Designing a minibinder against a SpoIIAA-like protein

The target was a SpoIIAA-like protein from Pseudooceanicola nitratireducens.

Target sequence: MDLSFPSAGIALLQIRKAPDRAAGEAMVTRIRERVIAGEVRGLVLDLSEQLSSALTGALARNLLTMVDGRLARDLGADQVLPLVIAAPPGSFGHGIGRMIVGHSYGLTRLKVCQFDTLPDAMAWLRDHASG

Starting sequence of the 94-residue minibinder: SITKEDKKEMKKNLKELKKKLEKIKKKVKKGKDKKGKAKVVGFIDYNISVIDEIIALIDAGNPEDDDEIIDKMDFVVLINLAVFDFVHDFLKEN

In silico complex, binder last:
């Protein structure tokens, strides 16, 4: 699991291998803090290499709802955080992405979208994250 | 803040995930590759330990813990995504 900042205001999270616990928890905290500070205005989740998962739709909905509620507390009234998923059609990650997008209905601050490729996800996010 | 109803639903869904992880762990333990088995079991146990911590925070009932609960939920989801490629590869070969 790799976190990078490929352009201004964009955090990219690539699922590749499990981190050690301290590094993974620090990574989650770092993303949250930078979102609150306005330094991250869009997040990309790259699932292109995903082969399996035990993640359920119910658990995804719980997390998305709670994150949305916290963003409503911590961001300005008109601020939205895009969460963009990249995974090619026919891949396992594409199916996971469809499940996450499907469970994002009705959220007010978290906007979940999916694209077939990482370049398309990045291009969309550059157009929409800066406002 | 997280509502009492949200916390109740989270616990239910986390317990369901934990049950799935324990079933997968039993399948992994039947594998013959001792080094690969130990690595994959270790990853599953790690994911379970974070789930147990979230449940303990929910049960403690302190509103000050809500942000930590959400951060740990984020991490559980990301661990699940990152670990299951190792699980997949192990079960395929065993």
């Amino acid at each position: 699991m790799d976190l990078s900042f490929p352009s201004a205001g964009i955090a990219l999270l690539q699922i590749r291998k499990a981190p050690d616990r301290a590094a993974g928890e620090a990574m989650v905290t770092r993303i949250r803090e930078r979102v609150i500070a306005g330094e991250v205005r869009g997040l990309v989740l790259d699932l292109s290499e995903q082969l399996s998962s035990a993640l359920t739709g119910a658990l995804a909905r719980n997390l998305l709802t709670m994150v949305d509620g916290r963003l409503a507390r911590d961001l300005g009234a008109d601020q939205v955080l895009p969460l963009v998923i990249a995974a090619p059609p026919g891949s396992f990650g594409h199916g996971i992405g469809r499940m996450i997008v499907g469970h994002s209905y009705g959220l007010t601050r978290l906007k979940v979208c999916q694209f077939d490729t990482l370049p398309d996800a990045m291009a969309w996010l550059r157009d929409h994250a800066s406002g | 803040s997280i509502t009492k109803e949200d916390k109740k639903e989270m616990k239910k869904n986390l317990k369901e995930l934990k049950k799935k992880l324990e079933k997968i762990k039993k399948k992994v333990k039947k594998g013959k590759d001792k080094k690969g088995k130990a690595k994959v079991v270790g990853f599953i146990d790690y994911n379970i330990s974070v789930i147990d911590e979230i449940i303990a925070l929910i049960d403690a009932g302190n509103p000050e813990d809500d942000d930590e609960i959400i951060d740990k939920m984020d991490f559980v989801v990301l661990i699940n995504l990152a670990v299951f490629d190792f699980v997949h590869d192990f079960l395929k070969e065993n």

The site on the target included hydrophobic residues (Leu13, Val28, Leu59, Leu63, Met66, Val67), several arginines (Arg21, Arg32, Arg70, Arg73), and loops around Ala18 and Leu51. The binder met it mainly through helix 3, with support from helices 1 and 2. All structures and effects on binding described here came from computation, not from experiment. Each step made one or two changes to the template, the best binder design up to that point, and was compared with it.

1. Asp67→Arg reversed a charge in helix 3 that had formed salt bridges with target Arg70 and Arg73. The variant was expected to be a far weaker binder and was dropped. It could not be placed reliably on the target, so its contacts were unknown, but repulsion between arginines was a likely cause.

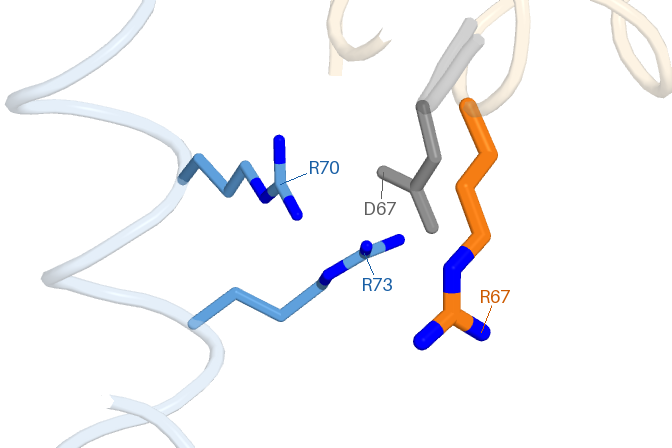
Asp67→Arg beside target Arg70 and Arg73, with the old side chain in gray, the new one in orange and target residues in blue. Here and below, any dashes link polar atoms that lie close in one sampled model; the text counts only contacts that most of the models share.

2. Asp85→Asn neutralized a helix 3 residue that had rested against target Gln50 and Leu51 and hydrogen-bonded to the backbone of Leu51 and Ser52. A stronger binder was predicted, and it became the template. Asn85 bonded to the target backbone at Glu49 and Leu51, although binder Phe84 lost its backbone bond to Ser52. An amide, able to donate as well as accept hydrogen bonds, probably suited this loop better than a carboxylate.

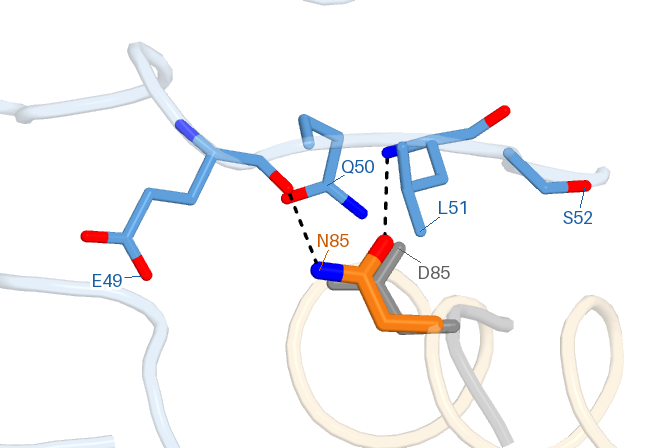
Asp85→Asn with target Glu49, Gln50, Leu51 and Ser52.

3. Asp6→Gln altered a helix 1 residue with no lasting target contact. Predicted binding stayed about level, and the template was retained. Gln6 only grazed target Thr65 and Met66, probably too lightly to matter.

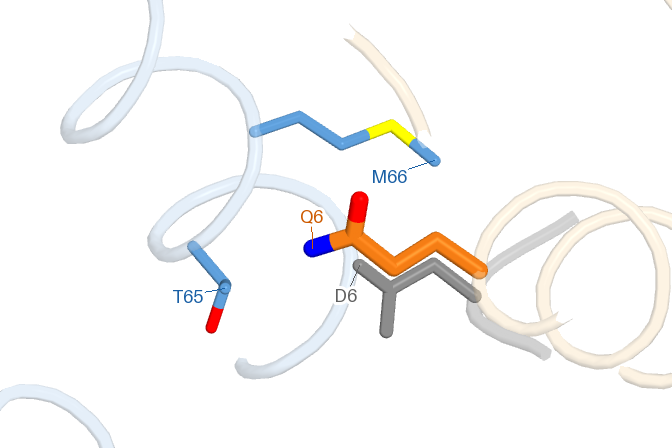
Asp6→Gln near target Thr65 and Met66.

4. Phe86→Asp replaced a helix 3 ring that had leaned on target Lys17. This design was expected to be a stronger binder and was carried forward. Asp86 kept that contact and hydrogen-bonded to the backbone of target Ala18, while binder Asn85 reached the backbone of Arg16 and binder Phe84 regained its bond to Ser52. Removing a bulky ring beside this charged loop may have mattered as much as any new bond.

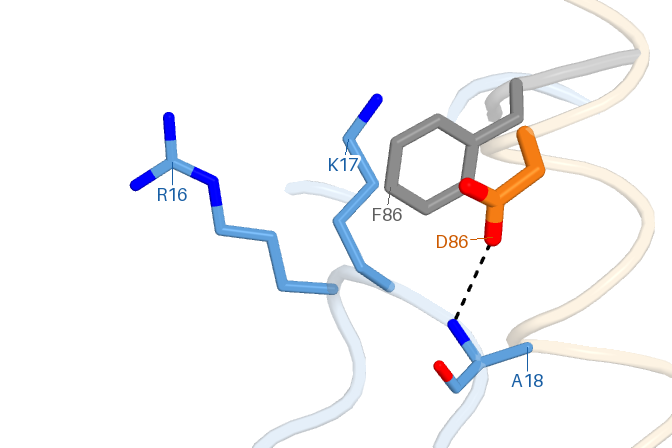
Phe86→Asp with target Arg16, Lys17 and Ala18.

5. Asp71→Phe and Phe75→Val were made together in helix 3. Asp71 had formed salt bridges with target Arg32 and Arg70, and Phe75 had covered target Arg21, Gly24, Glu25 and Val28. The pair was expected to bind about as well as the template and was not kept. Phe71 spread over target Glu25, Val28, Thr29 and Arg32, whereas Val75 reached only Glu25 and Val28. The new packing may have offset the lost bridges and ring.

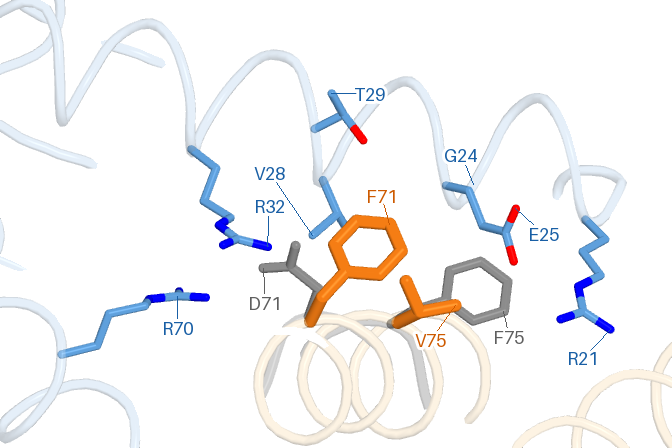
Asp71→Phe and Phe75→Val with target residues including Arg21, Glu25, Val28, Arg32 and Arg70.

6. Asp6→Gln was tried on the newer template, where Asp6 still lacked a steady partner. Neither a stronger nor a weaker binder was expected, so Asp6 stayed. The glutamine brushed target Asn62 and Thr65, which suggested a position on the fringe of the interface.

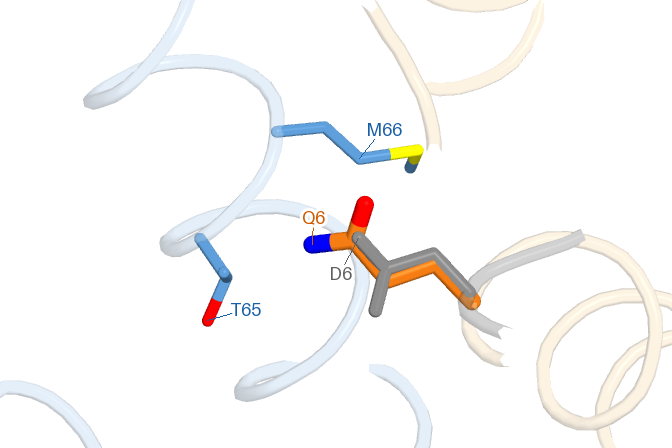
Asp6→Gln alongside target Thr65 and Met66.

7. Leu14→Phe enlarged a helix 1 residue that had only just reached target Leu59 in this template. The prediction hardly moved, and the change was set aside. Phe14 sat more fully against Leu59, but binder Val77 lost contact with target Leu55, so gains and losses may have cancelled.

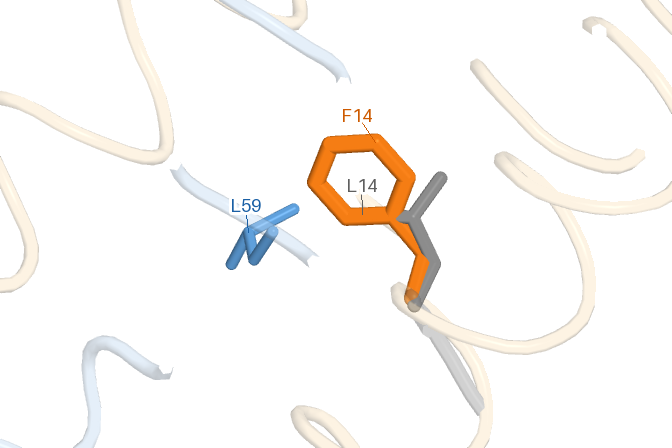
Leu14→Phe beside target Leu59.

8. Gly36→Ala added a methyl group in helix 2, at a position without regular target contact. A comparable binder was expected, and the template stood. Alanine generally favors helices more than glycine does, but here it too found no partner on the target.

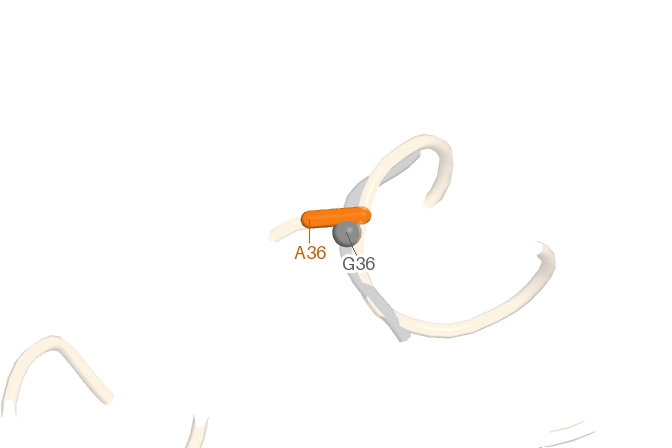
Gly36→Ala, with no target residue near enough to be drawn.

9. Asp71→Glu lengthened the helix 3 acid that had bridged target Arg32 and Arg70. Modelled binding was essentially unchanged, so Asp71 remained. Glu71 kept the Arg32 bridge and exchanged the other for a hydrogen bond to target Thr29, apparently an even trade.

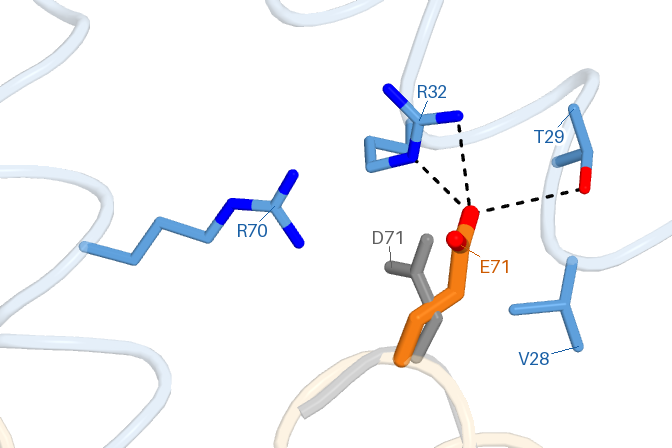
Asp71→Glu with target Val28, Thr29, Arg32 and Arg70.

10. Ile2→Lys and Leu81→Ser made two hydrophobic positions polar. Ile2, in the binder's opening loop, had touched target Met66, and Leu81, in helix 3, had met target Gln50 through packing and a backbone hydrogen bond. The result was expected to be a weaker binder and was discarded. Lys2 held no stable contact, Ser81 touched target Ile15 instead of Gln50, and binder Phe84 lost its bond to Ser52. Reduced nonpolar packing was a plausible cause, though neither change was tested alone.

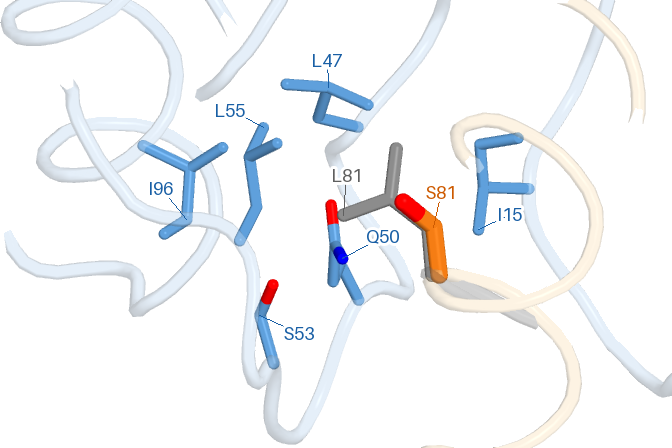
Leu81→Ser among target Ile15, Leu47, Gln50, Ser53, Leu55 and Ile96.

11. Asp74→Ile and Ile79→Tyr both fell in helix 3. Asp74 had lain against target Val28 and formed a salt bridge with Arg70, while Ile79 had touched target Pro19. Together they gave a predicted stronger binder, which became the template. Ile74 gave up the bridge but nestled among target Val28, Leu63 and Val67, and Tyr79 covered both Ala18 and Pro19. A nonpolar side chain probably suited the hydrophobic patch, and the ring may have added useful surface, but their contributions could not be separated.

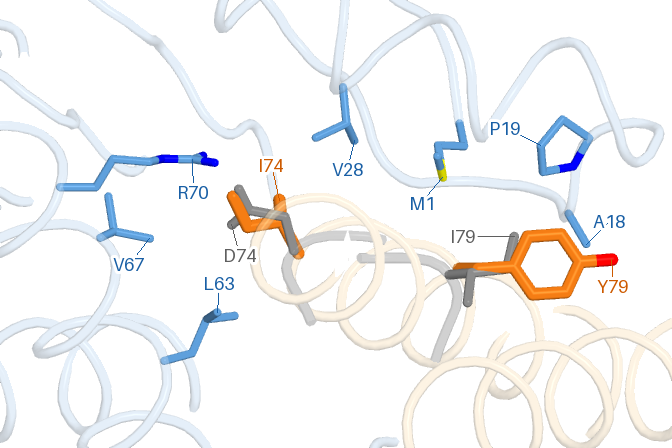
Asp74→Ile and Ile79→Tyr with target residues including Ala18, Pro19, Val28, Leu63, Val67 and Arg70.

12. Lys72→Leu and Asp86→Leu removed two charges from helix 3. Lys72 had paired with target Glu25, and Asp86 had touched target Lys17 and bonded to the Ala18 backbone. Binding was expected to be much the same, and neither change was adopted. Leu72 lay against Glu25, while Leu86 skimmed target Lys17 and Pro19. Either the lost polar contacts were dispensable or new packing made up for them.

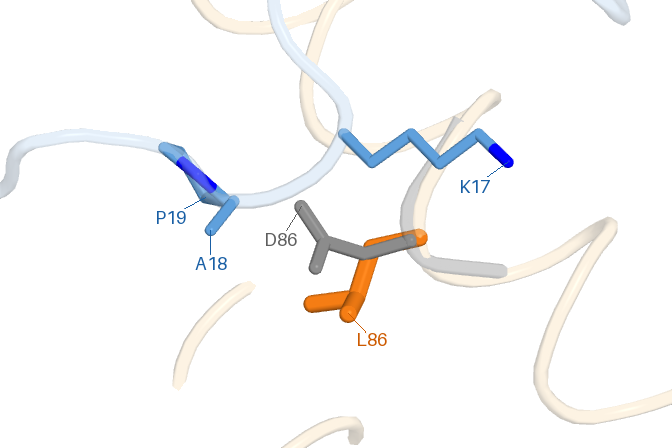
Asp86→Leu beside target Lys17, Ala18 and Pro19.

13. Glu9→Arg reversed a helix 1 charge that had rested on target Asn62. No real difference in binding was predicted, and Glu9 stayed. Arg9 made only faint contact with Asn62, and that neutral partner presumably had little preference for either charge.

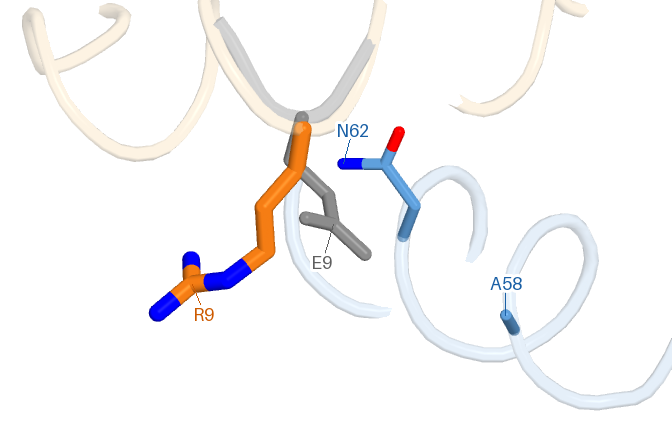
Glu9→Arg near target Ala58 and Asn62.

14. Leu17→Glu put an acid where helix 1 had touched target Ala54. The variant was expected to be a similar binder and was not retained. Glu17 reached both Ala54 and Leu59, a gain perhaps balanced by the lost hydrogen bond from binder Asn13 to target Asn62.

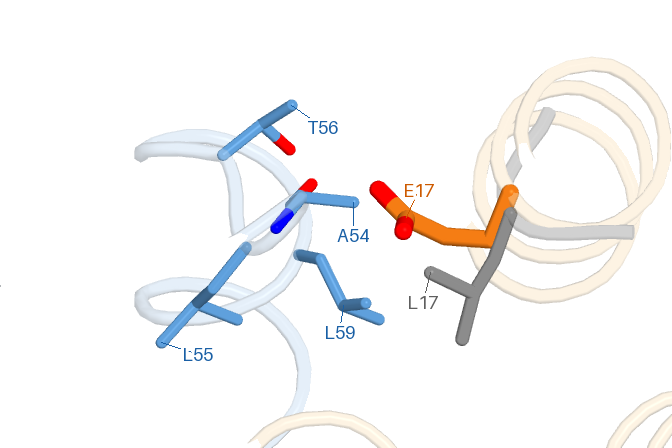
Leu17→Glu with target Ala54, Leu55, Thr56 and Leu59.

15. Leu78→Phe and Phe84→Ser added one ring to helix 3 and removed another. Leu78 had contacted target Met1 and Leu13, and Phe84 had lain along target Ser52, Ser53 and Ala54. Predicted strength roughly matched that of the template, which was kept. Phe78 additionally reached target Leu45, while Ser84 retained only the backbone bond to Ser52. More packing at one position may have compensated for less at the other.

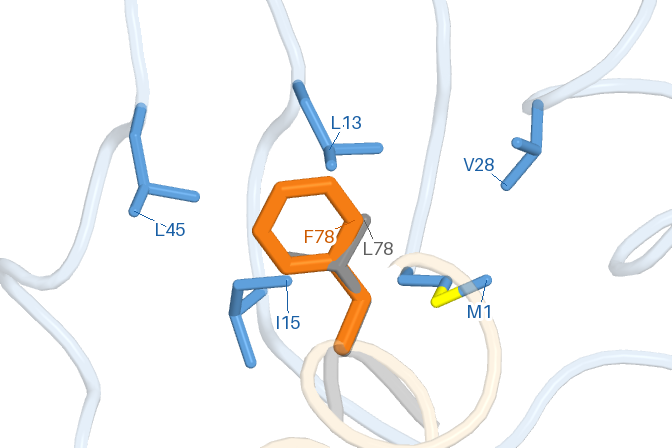
Leu78→Phe among target Met1, Leu13, Ile15, Val28 and Leu45.

16. Leu17→Met placed a more flexible side chain at the helix 1 contact with target Ala54. The computed outcome was close to a tie, leaving Leu17 in place. Met17 slipped off Ala54 and scarcely reached target Leu59, suggesting that this position contributed little.

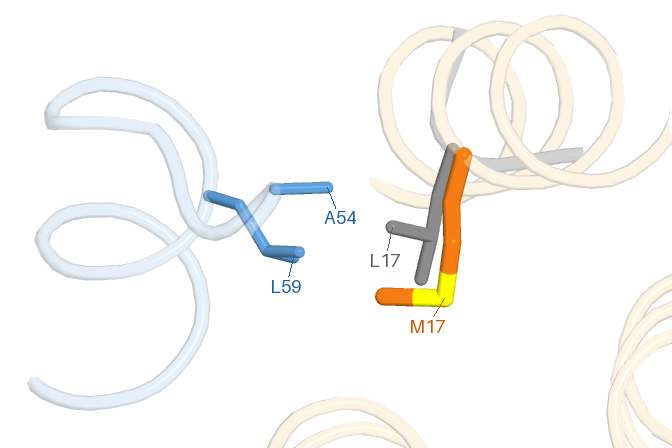
Leu17→Met near target Ala54 and Leu59.

17. Asp86→Glu extended the helix 3 acid that had touched target Lys17 and bonded to the Ala18 backbone. A binder of about equal strength was expected, and the change was not taken up. Glu86 reproduced both contacts, which may explain why losses elsewhere, including the bond from binder Phe84 to target Ser52, were tolerated.

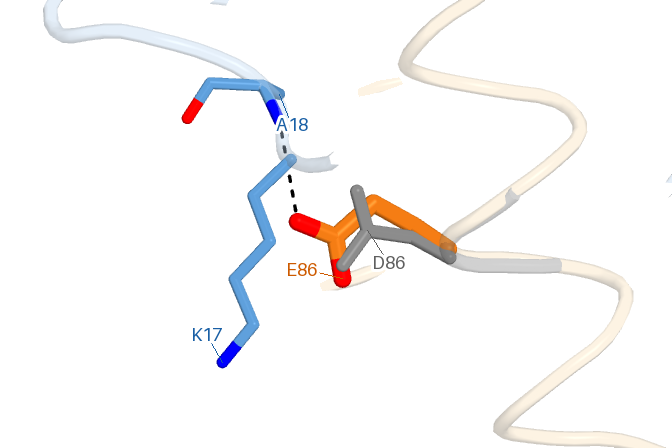
Asp86→Glu beside target Lys17 and Ala18.

The best design was the template from step 11, carrying Asp74→Ile, Ile79→Tyr, Asp85→Asn and Phe86→Asp. It was expected to be a far stronger binder than the starting design, and its interface was predicted with confidence.

Final sequence: SITKEDKKEMKKNLKELKKKLEKIKKKVKKGKDKKGKAKVVGFIDYNISVIDEIIALIDAGNPEDDDEIIDKMIFVVLYNLAVFNDVHDFLKEN

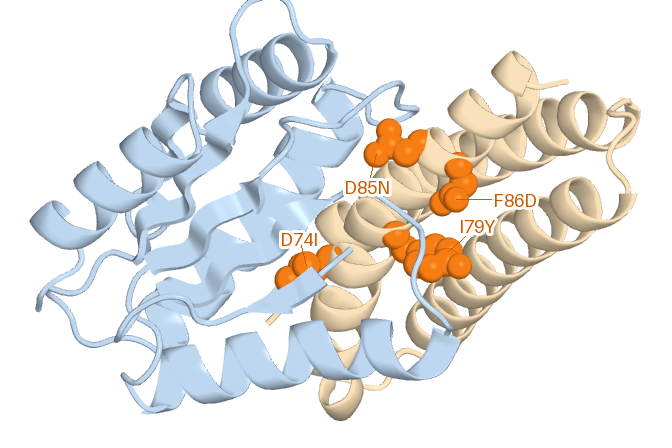
The final complex, with the target in pale blue, the binder in pale orange and side chains that differ from the start as orange spheres.

The predictions favored a binder whose helix 3 matched the changing chemistry of the site. At one end, that meant an acid at binder position 67, facing target Arg70 and Arg73. In the middle, they favored nonpolar Ile74 against target Val28, Leu63 and Val67, together with aromatic Tyr79 over Ala18 and Pro19, while binder Val77, Leu78 and Leu81 supplied further packing. At the other end, they preferred a neutral amide at binder position 85 for bonding to the target's loop backbone, and aspartate over phenylalanine at 86, where glutamate served about as well, as did leucine in a paired change. The changes tried at binder positions 6, 9, 14, 17 and 36 made little difference. The predictions argued against arginine at binder position 67, aspartate at 85, phenylalanine at 86, and making positions 2 and 81 polar together.